Researcher: The target is a VapC family toxin from a type II toxin-antitoxin system of Acidimicrobiia: MLDAWPLVRFAMDEPVYVAVIGELFRGPDRVIVSSINLGEVHYKVARRKGSVSADRMWDDVCNRAQVEAPTLELTRAAARLALTSRIPWADAHAAATAIAHGGVLWSGDAHLTKPGPWKRLDLRKPGMPPRAGGTE

The starting design is a 67-residue minibinder: SLRREVRREYERLMRMLDAGDPEAAPEARRTFGRLYRRAIRRGDEDTASDARLYFLAFQRAHRRLNA

A model of the two together, with the target as the first chain:
């Protein structure tokens, strides 16, 4: 599961996110993206690089990931999460989608990397590289 | 720059992995570990983050190619 945070960086051609997200797309895992978050990325890319680039990003994501529009049930779950976890509406849809699929939400957004009922991978602090022998 | 060095090492290690070199995985762990620690000592948070992310990308590729 990817939210808008890493997708924006991928679309802006940041080399490290091109590498990470590219490998995720090529890998065996299903990559799921909420249409709420994809719309957010489209808006941000359009503002920065224009509508042609945003449409190209949109098509690329749709070809390489499972993009899902929220059902009524998912929308209600997202509303509950927005309240209980105190996260913005779009973030709550990403979290609810991850929970519904039993998936890991990849993000660097502080709202989504904090503790909550969704599994998460903090892209600002991925658990690696391991040190020899463990801790500081 | 150290940041460009991390990217160059990623590209080299990916070429090793794609060629089926069995030393790619142990070399990647040593290389990104060293570059991460060097970045931390310099206070270079962007490079430290990149080293972690490039190693994640490498591990994903390694898993994909050996699945």
């Amino acid at each position: 599961m990817l939210d808008a945070w890493p997708l924006v960086r991928f679309a802006m051609d940041e080399p490290v996110y091109v590498a990470v997200i590219g490998e995720l797309f090529r890998g065996p895992d299903r990559v799921i993206v909420s249409s709420i978050n994809l719309g957010e990325v489209h808006y941000k890319v359009a503002r920065r690089k224009g509508s042609v680039s945003a449409d190209r990003m949109w098509d690329d994501v749709c070809n390489r990931a499972q993009v899902e529009a929220p059902t009524l049930e998912l929308t209600r779950a997202a509303a509950r999460l927005a309240l209980t976890s105190r996260i913005p509406w779009a973030d709550a849809h990403a979290a609810a989608t991850a929970i519904a699929h039993g998936g890991v939400l990849w993000s660097g957004d502080a709202h989504l990397t904090k503790p909550g009922p969704w599994k998460r991978l903090d892209l600002r602090k991925p658990g690696m590289p391991p040190r020899a022998g463990g801790t500081e | 720059s150290l940041r460009r060095e991390v990217r160059r090492e990623y590209e080299r290690l990916m070429r090793m992995l794609d060629a089926g070199d069995p030393e790619a995985a142990p070399e990647a762990r040593r290389t990104f570990g060293r570059l991460y620690r060097r970045a931390i000592r310099r206070g270079d948070e962007d490079t430290a983050s990149d080293a972690r992310l490039y190693f994640l990308a490498f591990q994903r590729a390694h898993r994909r190619l050996n699945a």

Where do they meet?

Modeller: All structures and binding changes here are computed predictions, not laboratory measurements. The binder's third helix lies across a target helix that includes Pro15 through Arg26, and reaches the target's Trp106 and its loop from Leu123 to Pro130. The binder's first helix adds contacts through Arg7 and Tyr10. Each design is built on the best so far, called the template.

Researcher: True or false: compared with the starting template, R52E changes binding very little.

Modeller: False; predicted binding improves. Arg52, on the binder's third helix, rests against target Lys125, Pro126 and Pro129 and hydrogen bonds to the Pro126 backbone. Glu52 still touches Pro126 but bonds to the backbone of target Gly127, while binder Phe55 gains contact with target Pro130. A carboxylate may suit this loop because it can accept a backbone hydrogen bond and avoids placing positive charge near Lys125. R52E joins the template.

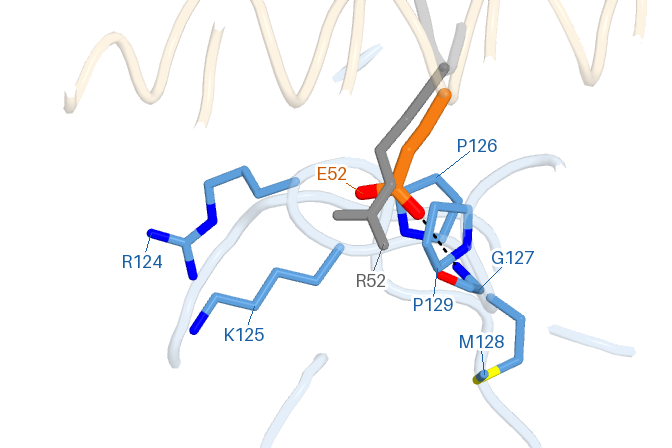
R52E beside target Arg124 through Pro129, with the old side chain gray, the new one orange and target residues blue. Throughout, dashed lines are the polar contacts of just the one model drawn; some don't hold up in repeat predictions, and the text doesn't count them.

Researcher: Can you tell me how binding shifts, if at all, with Y54V?

Modeller: It shifts downward in the prediction. Binder Tyr54 covers Pro15, Val16 and Ala19 on the target helix and hydrogen bonds to the Val16 backbone. Valine reaches only Val16 and loses the bond. New contacts appear elsewhere, but apparently cannot make up for the ring and its hydroxyl. Tyr54 stays.

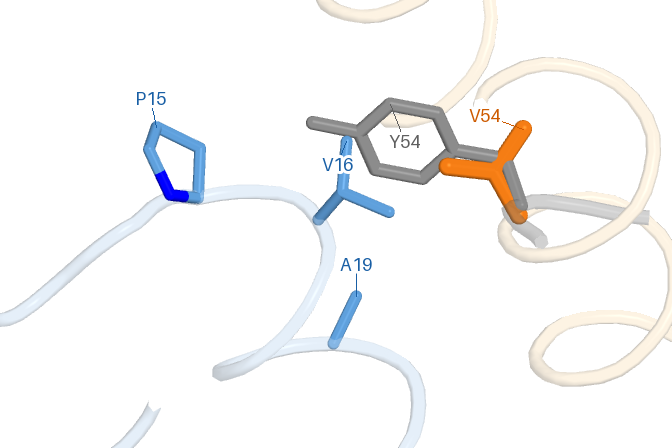
Y54V with target Pro15, Val16 and Ala19.

Researcher: With L53W, is binding tightened or loosened?

Modeller: Greatly loosened, by the look of the prediction. Binder Leu53 nestles among target Val16, Tyr17, Val20, Leu123 and Pro126, bridging helix and loop. With tryptophan, the binder cannot be placed reliably. The likely reason is that this hydrophobic pocket has too little room for an indole ring. The template keeps leucine.

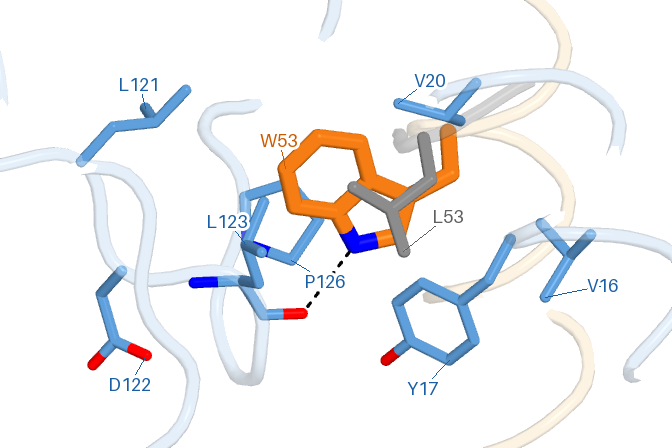
L53W among target residues including Val16, Tyr17, Val20, Leu123 and Pro126.

Researcher: Does E52F give better affinity than the template has?

Modeller: No, much poorer predicted affinity. Phenylalanine still touches target Pro126, but the hydrogen bond to target Gly127 disappears. Binder Leu53 also loses contact with Pro126, while binder Tyr36 gains it. This suggests that nonpolar contact alone holds the loop poorly.

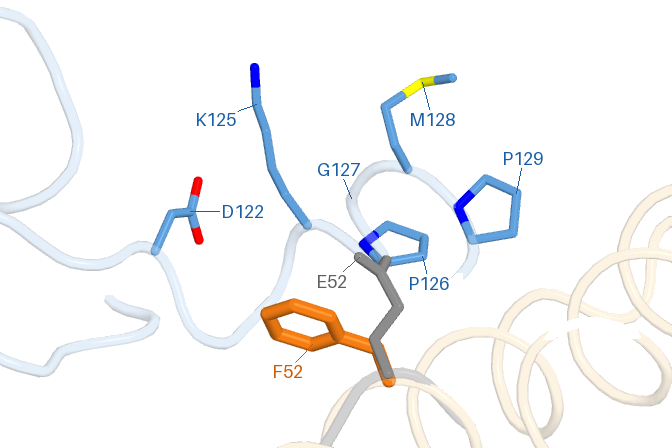
E52F with target Asp122 and Lys125 through Pro129.

Researcher: True or false: E52M makes very little difference relative to the template.

Modeller: False; modelled binding deteriorates sharply. The binder shifts on the target, and Met52 lies against target Trp106 instead of Pro126 and Gly127. Binder Leu53 loses target Val20 too. Without a polar link to the loop, the binder may settle into a less favorable position. Glu52 stays.

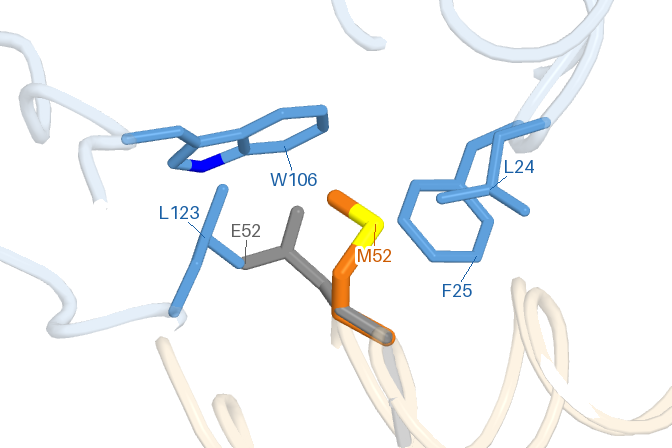
E52M near target Leu24, Phe25, Trp106 and Leu123, with the old binder laid onto the new pose.

Researcher: How does binding shift, if at all, with Y10F and Y54F together?

Modeller: It is predicted to shift far downward. Both rings keep their partners: target Ala19 for binder position 10, and target Pro15, Val16 and Ala19 for position 54. However, the hydrogen bond to the Val16 backbone goes, and binder Phe55 loses target Pro130. The missing hydroxyls are the natural explanation, though neither swap can be blamed separately. Both tyrosines stay.

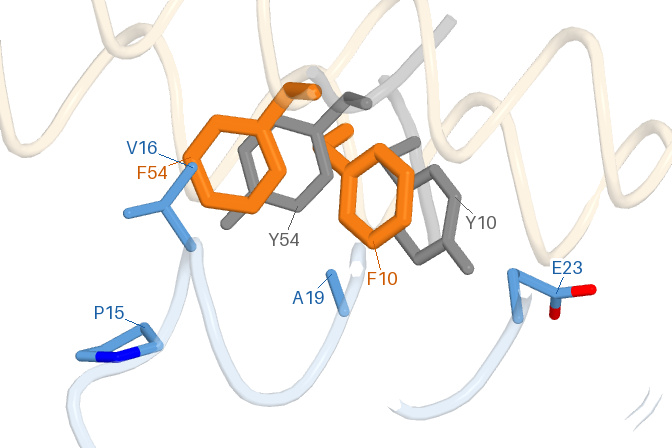
Y10F and Y54F with target Pro15, Val16, Ala19 and Glu23.

Researcher: Does G33L tighten or loosen binding?

Modeller: Seemingly neither, as modelled. Gly33, on the binder's second helix, only grazes target Pro130, whereas leucine rests against target Met128. Extra hydrophobic contact at this edge brings no evident benefit, and the swap is not kept.

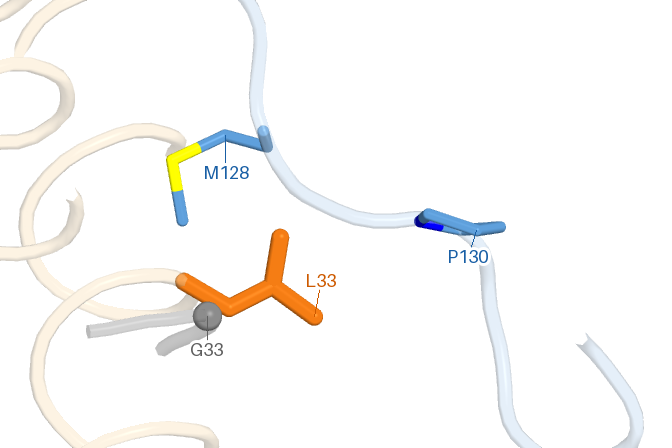
G33L with target Met128 and Pro130.

Researcher: Does E52R with Y54F give better affinity than the template has?

Modeller: No, poorer computed affinity. Arg52 recovers its original contacts with target Lys125, Pro126 and Pro129, bonding to the backbone of Pro126 instead of Gly127. Phe54 keeps the ring contacts but loses the bond to target Val16. Arginine already compares unfavorably with glutamate here, so this design cannot show what Y54F costs alone.

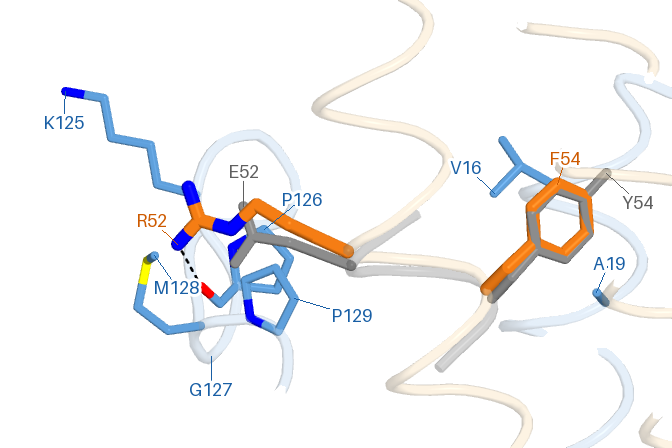
E52R and Y54F with target Val16, Ala19 and Lys125 through Pro129.

Researcher: True or false: R29M with R37P changes the template's binding very little.

Modeller: False; predicted binding deteriorates. Both arginines sit on the binder's second helix. Arg29 brushes target Pro130 and Arg131, and Arg37 brushes target Ala132. Afterward, Met29 skims target Gly133 and Pro37 has no consistent partner. Such faint contacts do not explain the decline. Proline may disrupt the helix, but its effect is not isolated. Neither swap is kept.

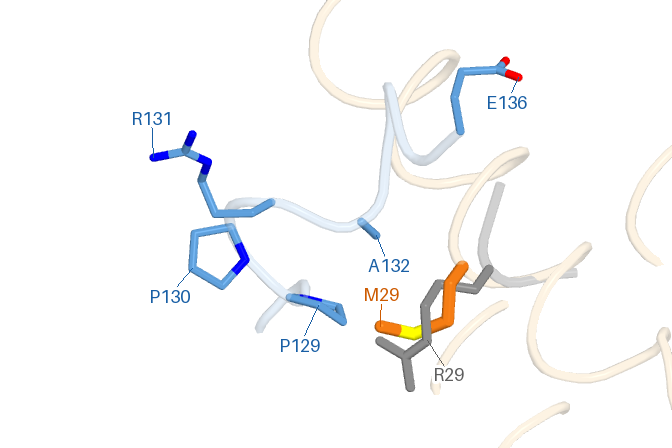
R29M with target Pro129 through Ala132 and Glu136.

Researcher: Can you tell me which way binding moves, if at all, with E52L?

Modeller: Far downward, in the prediction. Glu52 touches target Pro126 and bonds to Gly127, whereas the leucine design has no dependable bound arrangement. Phenylalanine, methionine and leucine differ in shape yet all fare badly. Since both glutamate and arginine hydrogen bond to the loop, I infer that this position needs a polar side chain.

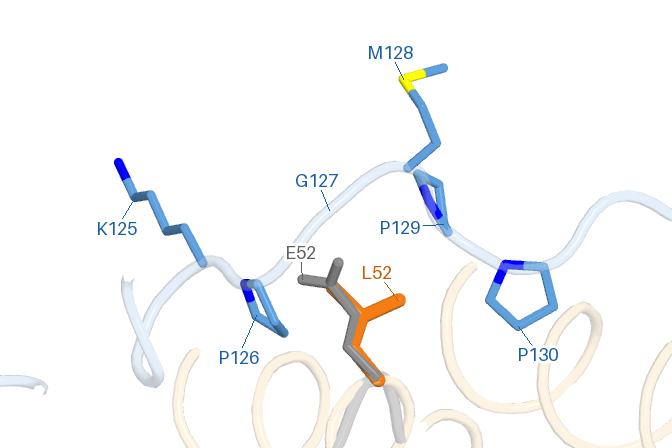
E52L laid onto the earlier design's pose, beside target Lys125 through Pro130.

Researcher: With Y10R, is binding tightened or loosened?

Modeller: Loosened a great deal, as computed. Tyr10, on the binder's first helix, lies against target Ala19. With arginine, the binder's placement is too uncertain to read new contacts. A flexible, charged side chain is probably a poor substitute for a ring over this nonpolar spot. Tyr10 stays.

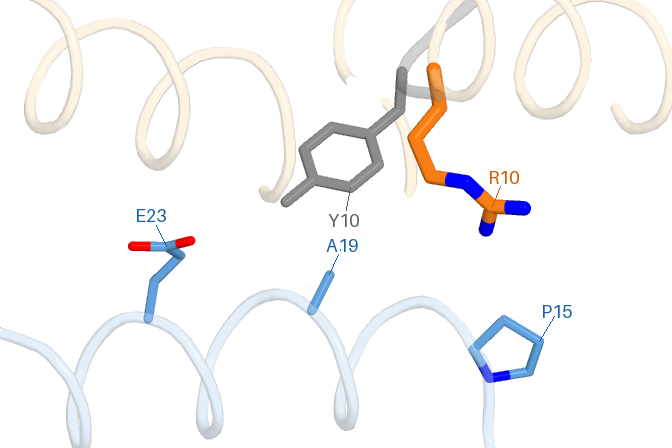
Y10R laid onto the earlier design's pose, with target Pro15, Ala19 and Glu23.

Researcher: Do S49N and R60L together give better affinity than the template has?

Modeller: Yes, better predicted affinity. Both lie on the binder's third helix. Ser49 hardly reaches target Leu123 and Arg124, while Asn49 hydrogen bonds to the backbone of both and rests against Arg124. Arg60 forms a salt bridge with target Asp29 and touches Trp106; Leu60 gives up the bridge, keeps Trp106 and adds target Glu23 and Leu24. Elsewhere, binder Arg64 gains target Gly27, and binder Phe55 loses target Pro130.

The amide's longer reach, leucine's hydrophobic fit or both could account for the gain. Both swaps join the template.

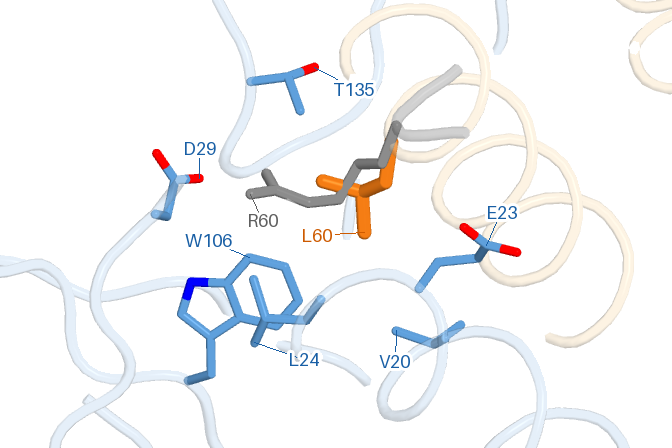
R60L with target residues including Glu23, Leu24, Asp29 and Trp106.

Researcher: True or false: compared with this new template, A51V changes binding very little.

Modeller: True, as predicted. Binder Ala51 only skims target Met128, and valine makes no lasting contact with the target. Although on the third helix, this position seems to lie outside the working interface. Alanine stays.

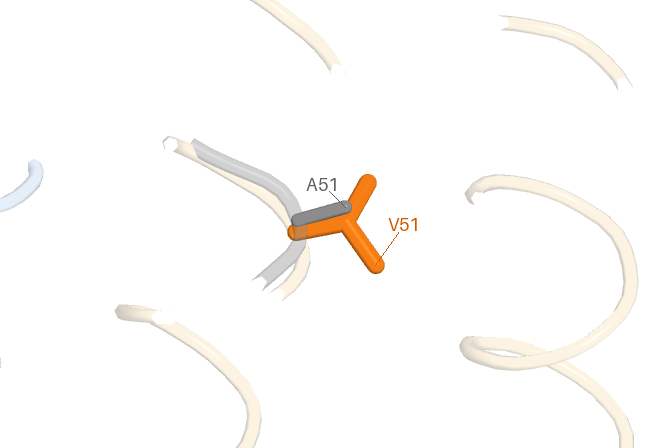
A51V, with no target residue close enough to be drawn.

Researcher: How does binding shift, if at all, with F32Y and A57M?

Modeller: Modelled binding shifts steeply downward. In the template, binder Phe32 grazes target Met128, and binder Ala57 sits against target Ala19 and Val20. The new design yields no trustworthy complex. Methionine could be too bulky where the helices approach closely, but the added hydroxyl at position 32 might also contribute. Neither is kept.

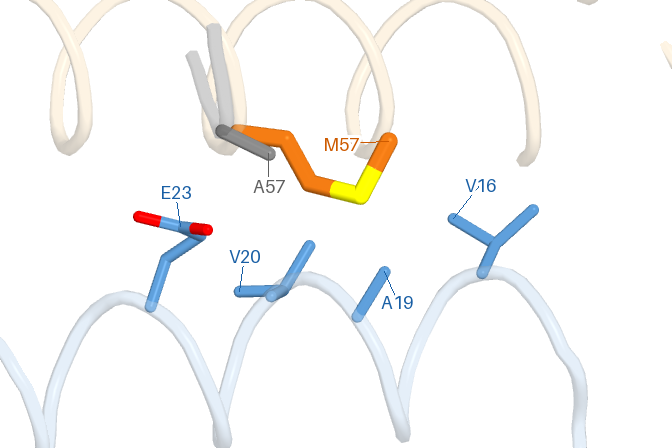
A57M with target Val16, Ala19, Val20 and Glu23.

Researcher: With F32I, is binding tightened or loosened?

Modeller: Seemingly neither, in the prediction. Isoleucine brushes target Met128 just as phenylalanine does. This second-helix position apparently does not need an aromatic ring, and the template is unchanged.

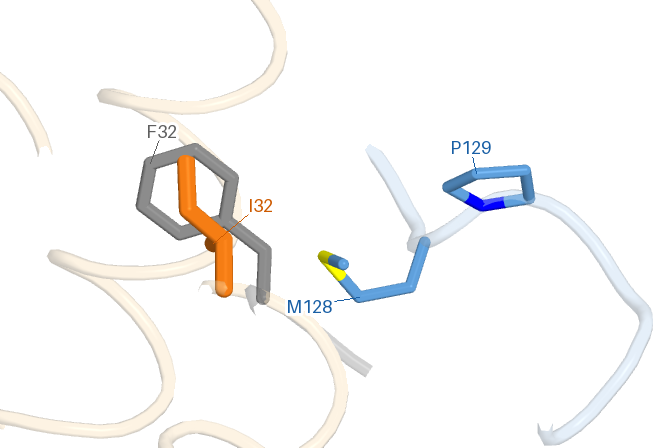
F32I with target Met128 and Pro129.

Researcher: Does L53D with R64E give better affinity than the template has?

Modeller: No, far poorer expected affinity, with no reliable placement of the binder. Aspartate would put a charge into Leu53's hydrophobic pocket, among target Val16, Val20 and Leu123. Binder Arg64 touches target Arg26 and Gly27 and forms a salt bridge with Glu23. Glutamate would remove the like-charge pairing with Arg26 but create one with Glu23. Either swap could do the damage, and both are dropped.

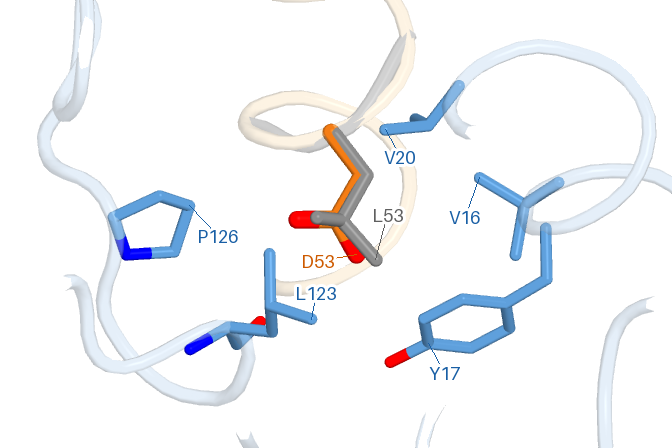
L53D laid onto the earlier design's pose, among target Val16, Tyr17, Val20, Leu123 and Pro126.

Researcher: True or false: F32L with Y54Q changes the template's binding very little.

Modeller: False; predicted binding deteriorates severely. Leu32 retains the glancing contact with target Met128. Gln54 still touches target Val16 but loses tyrosine's backbone hydrogen bond and its contact with Ala19. Those losses make position 54 a plausible cause, though the swaps are not separated. Neither is kept.

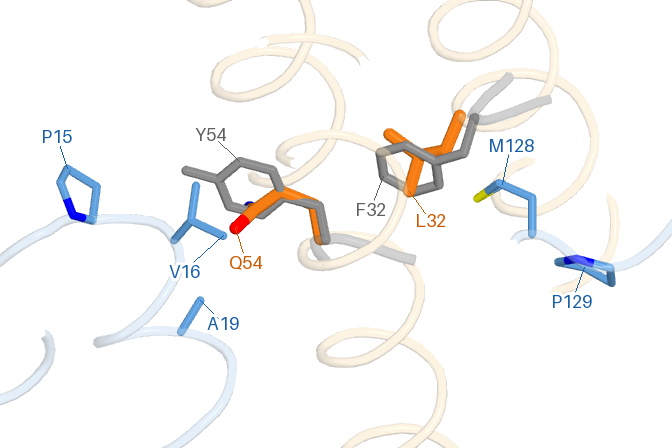
Y54Q and F32L with target Pro15, Val16, Ala19, Met128 and Pro129.

Researcher: Which design is best overall?

Modeller: The one carrying S49N, R52E and R60L, which has a confidently modelled interface and is predicted to bind far better than the start: SLRREVRREYERLMRMLDAGDPEAAPEARRTFGRLYRRAIRRGDEDTANDAELYFLAFQLAHRRLNA

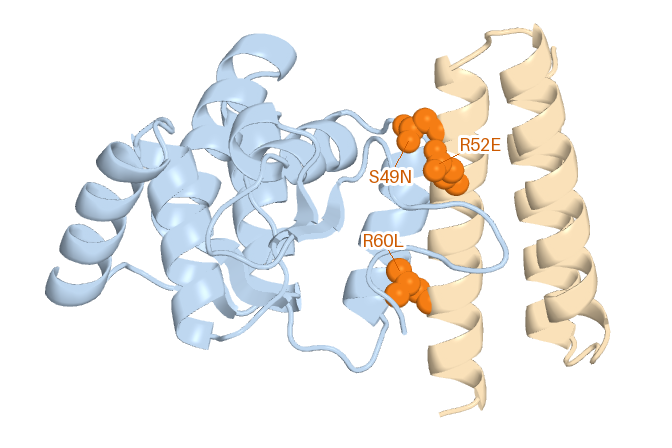
The whole final complex, with the target pale blue, the binder pale orange and the S49N, R52E and R60L side chains as orange spheres.

Researcher: What does this target want from a binder?

Modeller: The predictions favor a helix with a closely fitted hydrophobic center and polar links to the target's backbone. Binder Leu53 fills the pocket between target helix and loop, small Ala57 lies against target Ala19 and Val20, and binder Tyr10 and Tyr54 cover the target helix, with Tyr54 bonding to Val16. Toward the target loop, glutamate is the best option tried at binder position 52.

Binder Asn49 and Leu60 are favored as a pair, one offering an amide to the loop backbone and the other a nonpolar surface to target Leu24 and Trp106. At the rim, binder Arg63 and Arg64 form salt bridges with target Asp29 and Glu23 respectively, though neither is tested alone.

The predictions argue against hydrophobic side chains at binder position 52, tryptophan at 53, valine at 54 and arginine at 10. Paired swaps suggest, less firmly, avoiding charge at 53, bulk at 57, proline in the second helix and loss of the tyrosine hydroxyls. Single hydrophobic swaps at peripheral positions 32, 33 and 51 leave predicted binding about the same.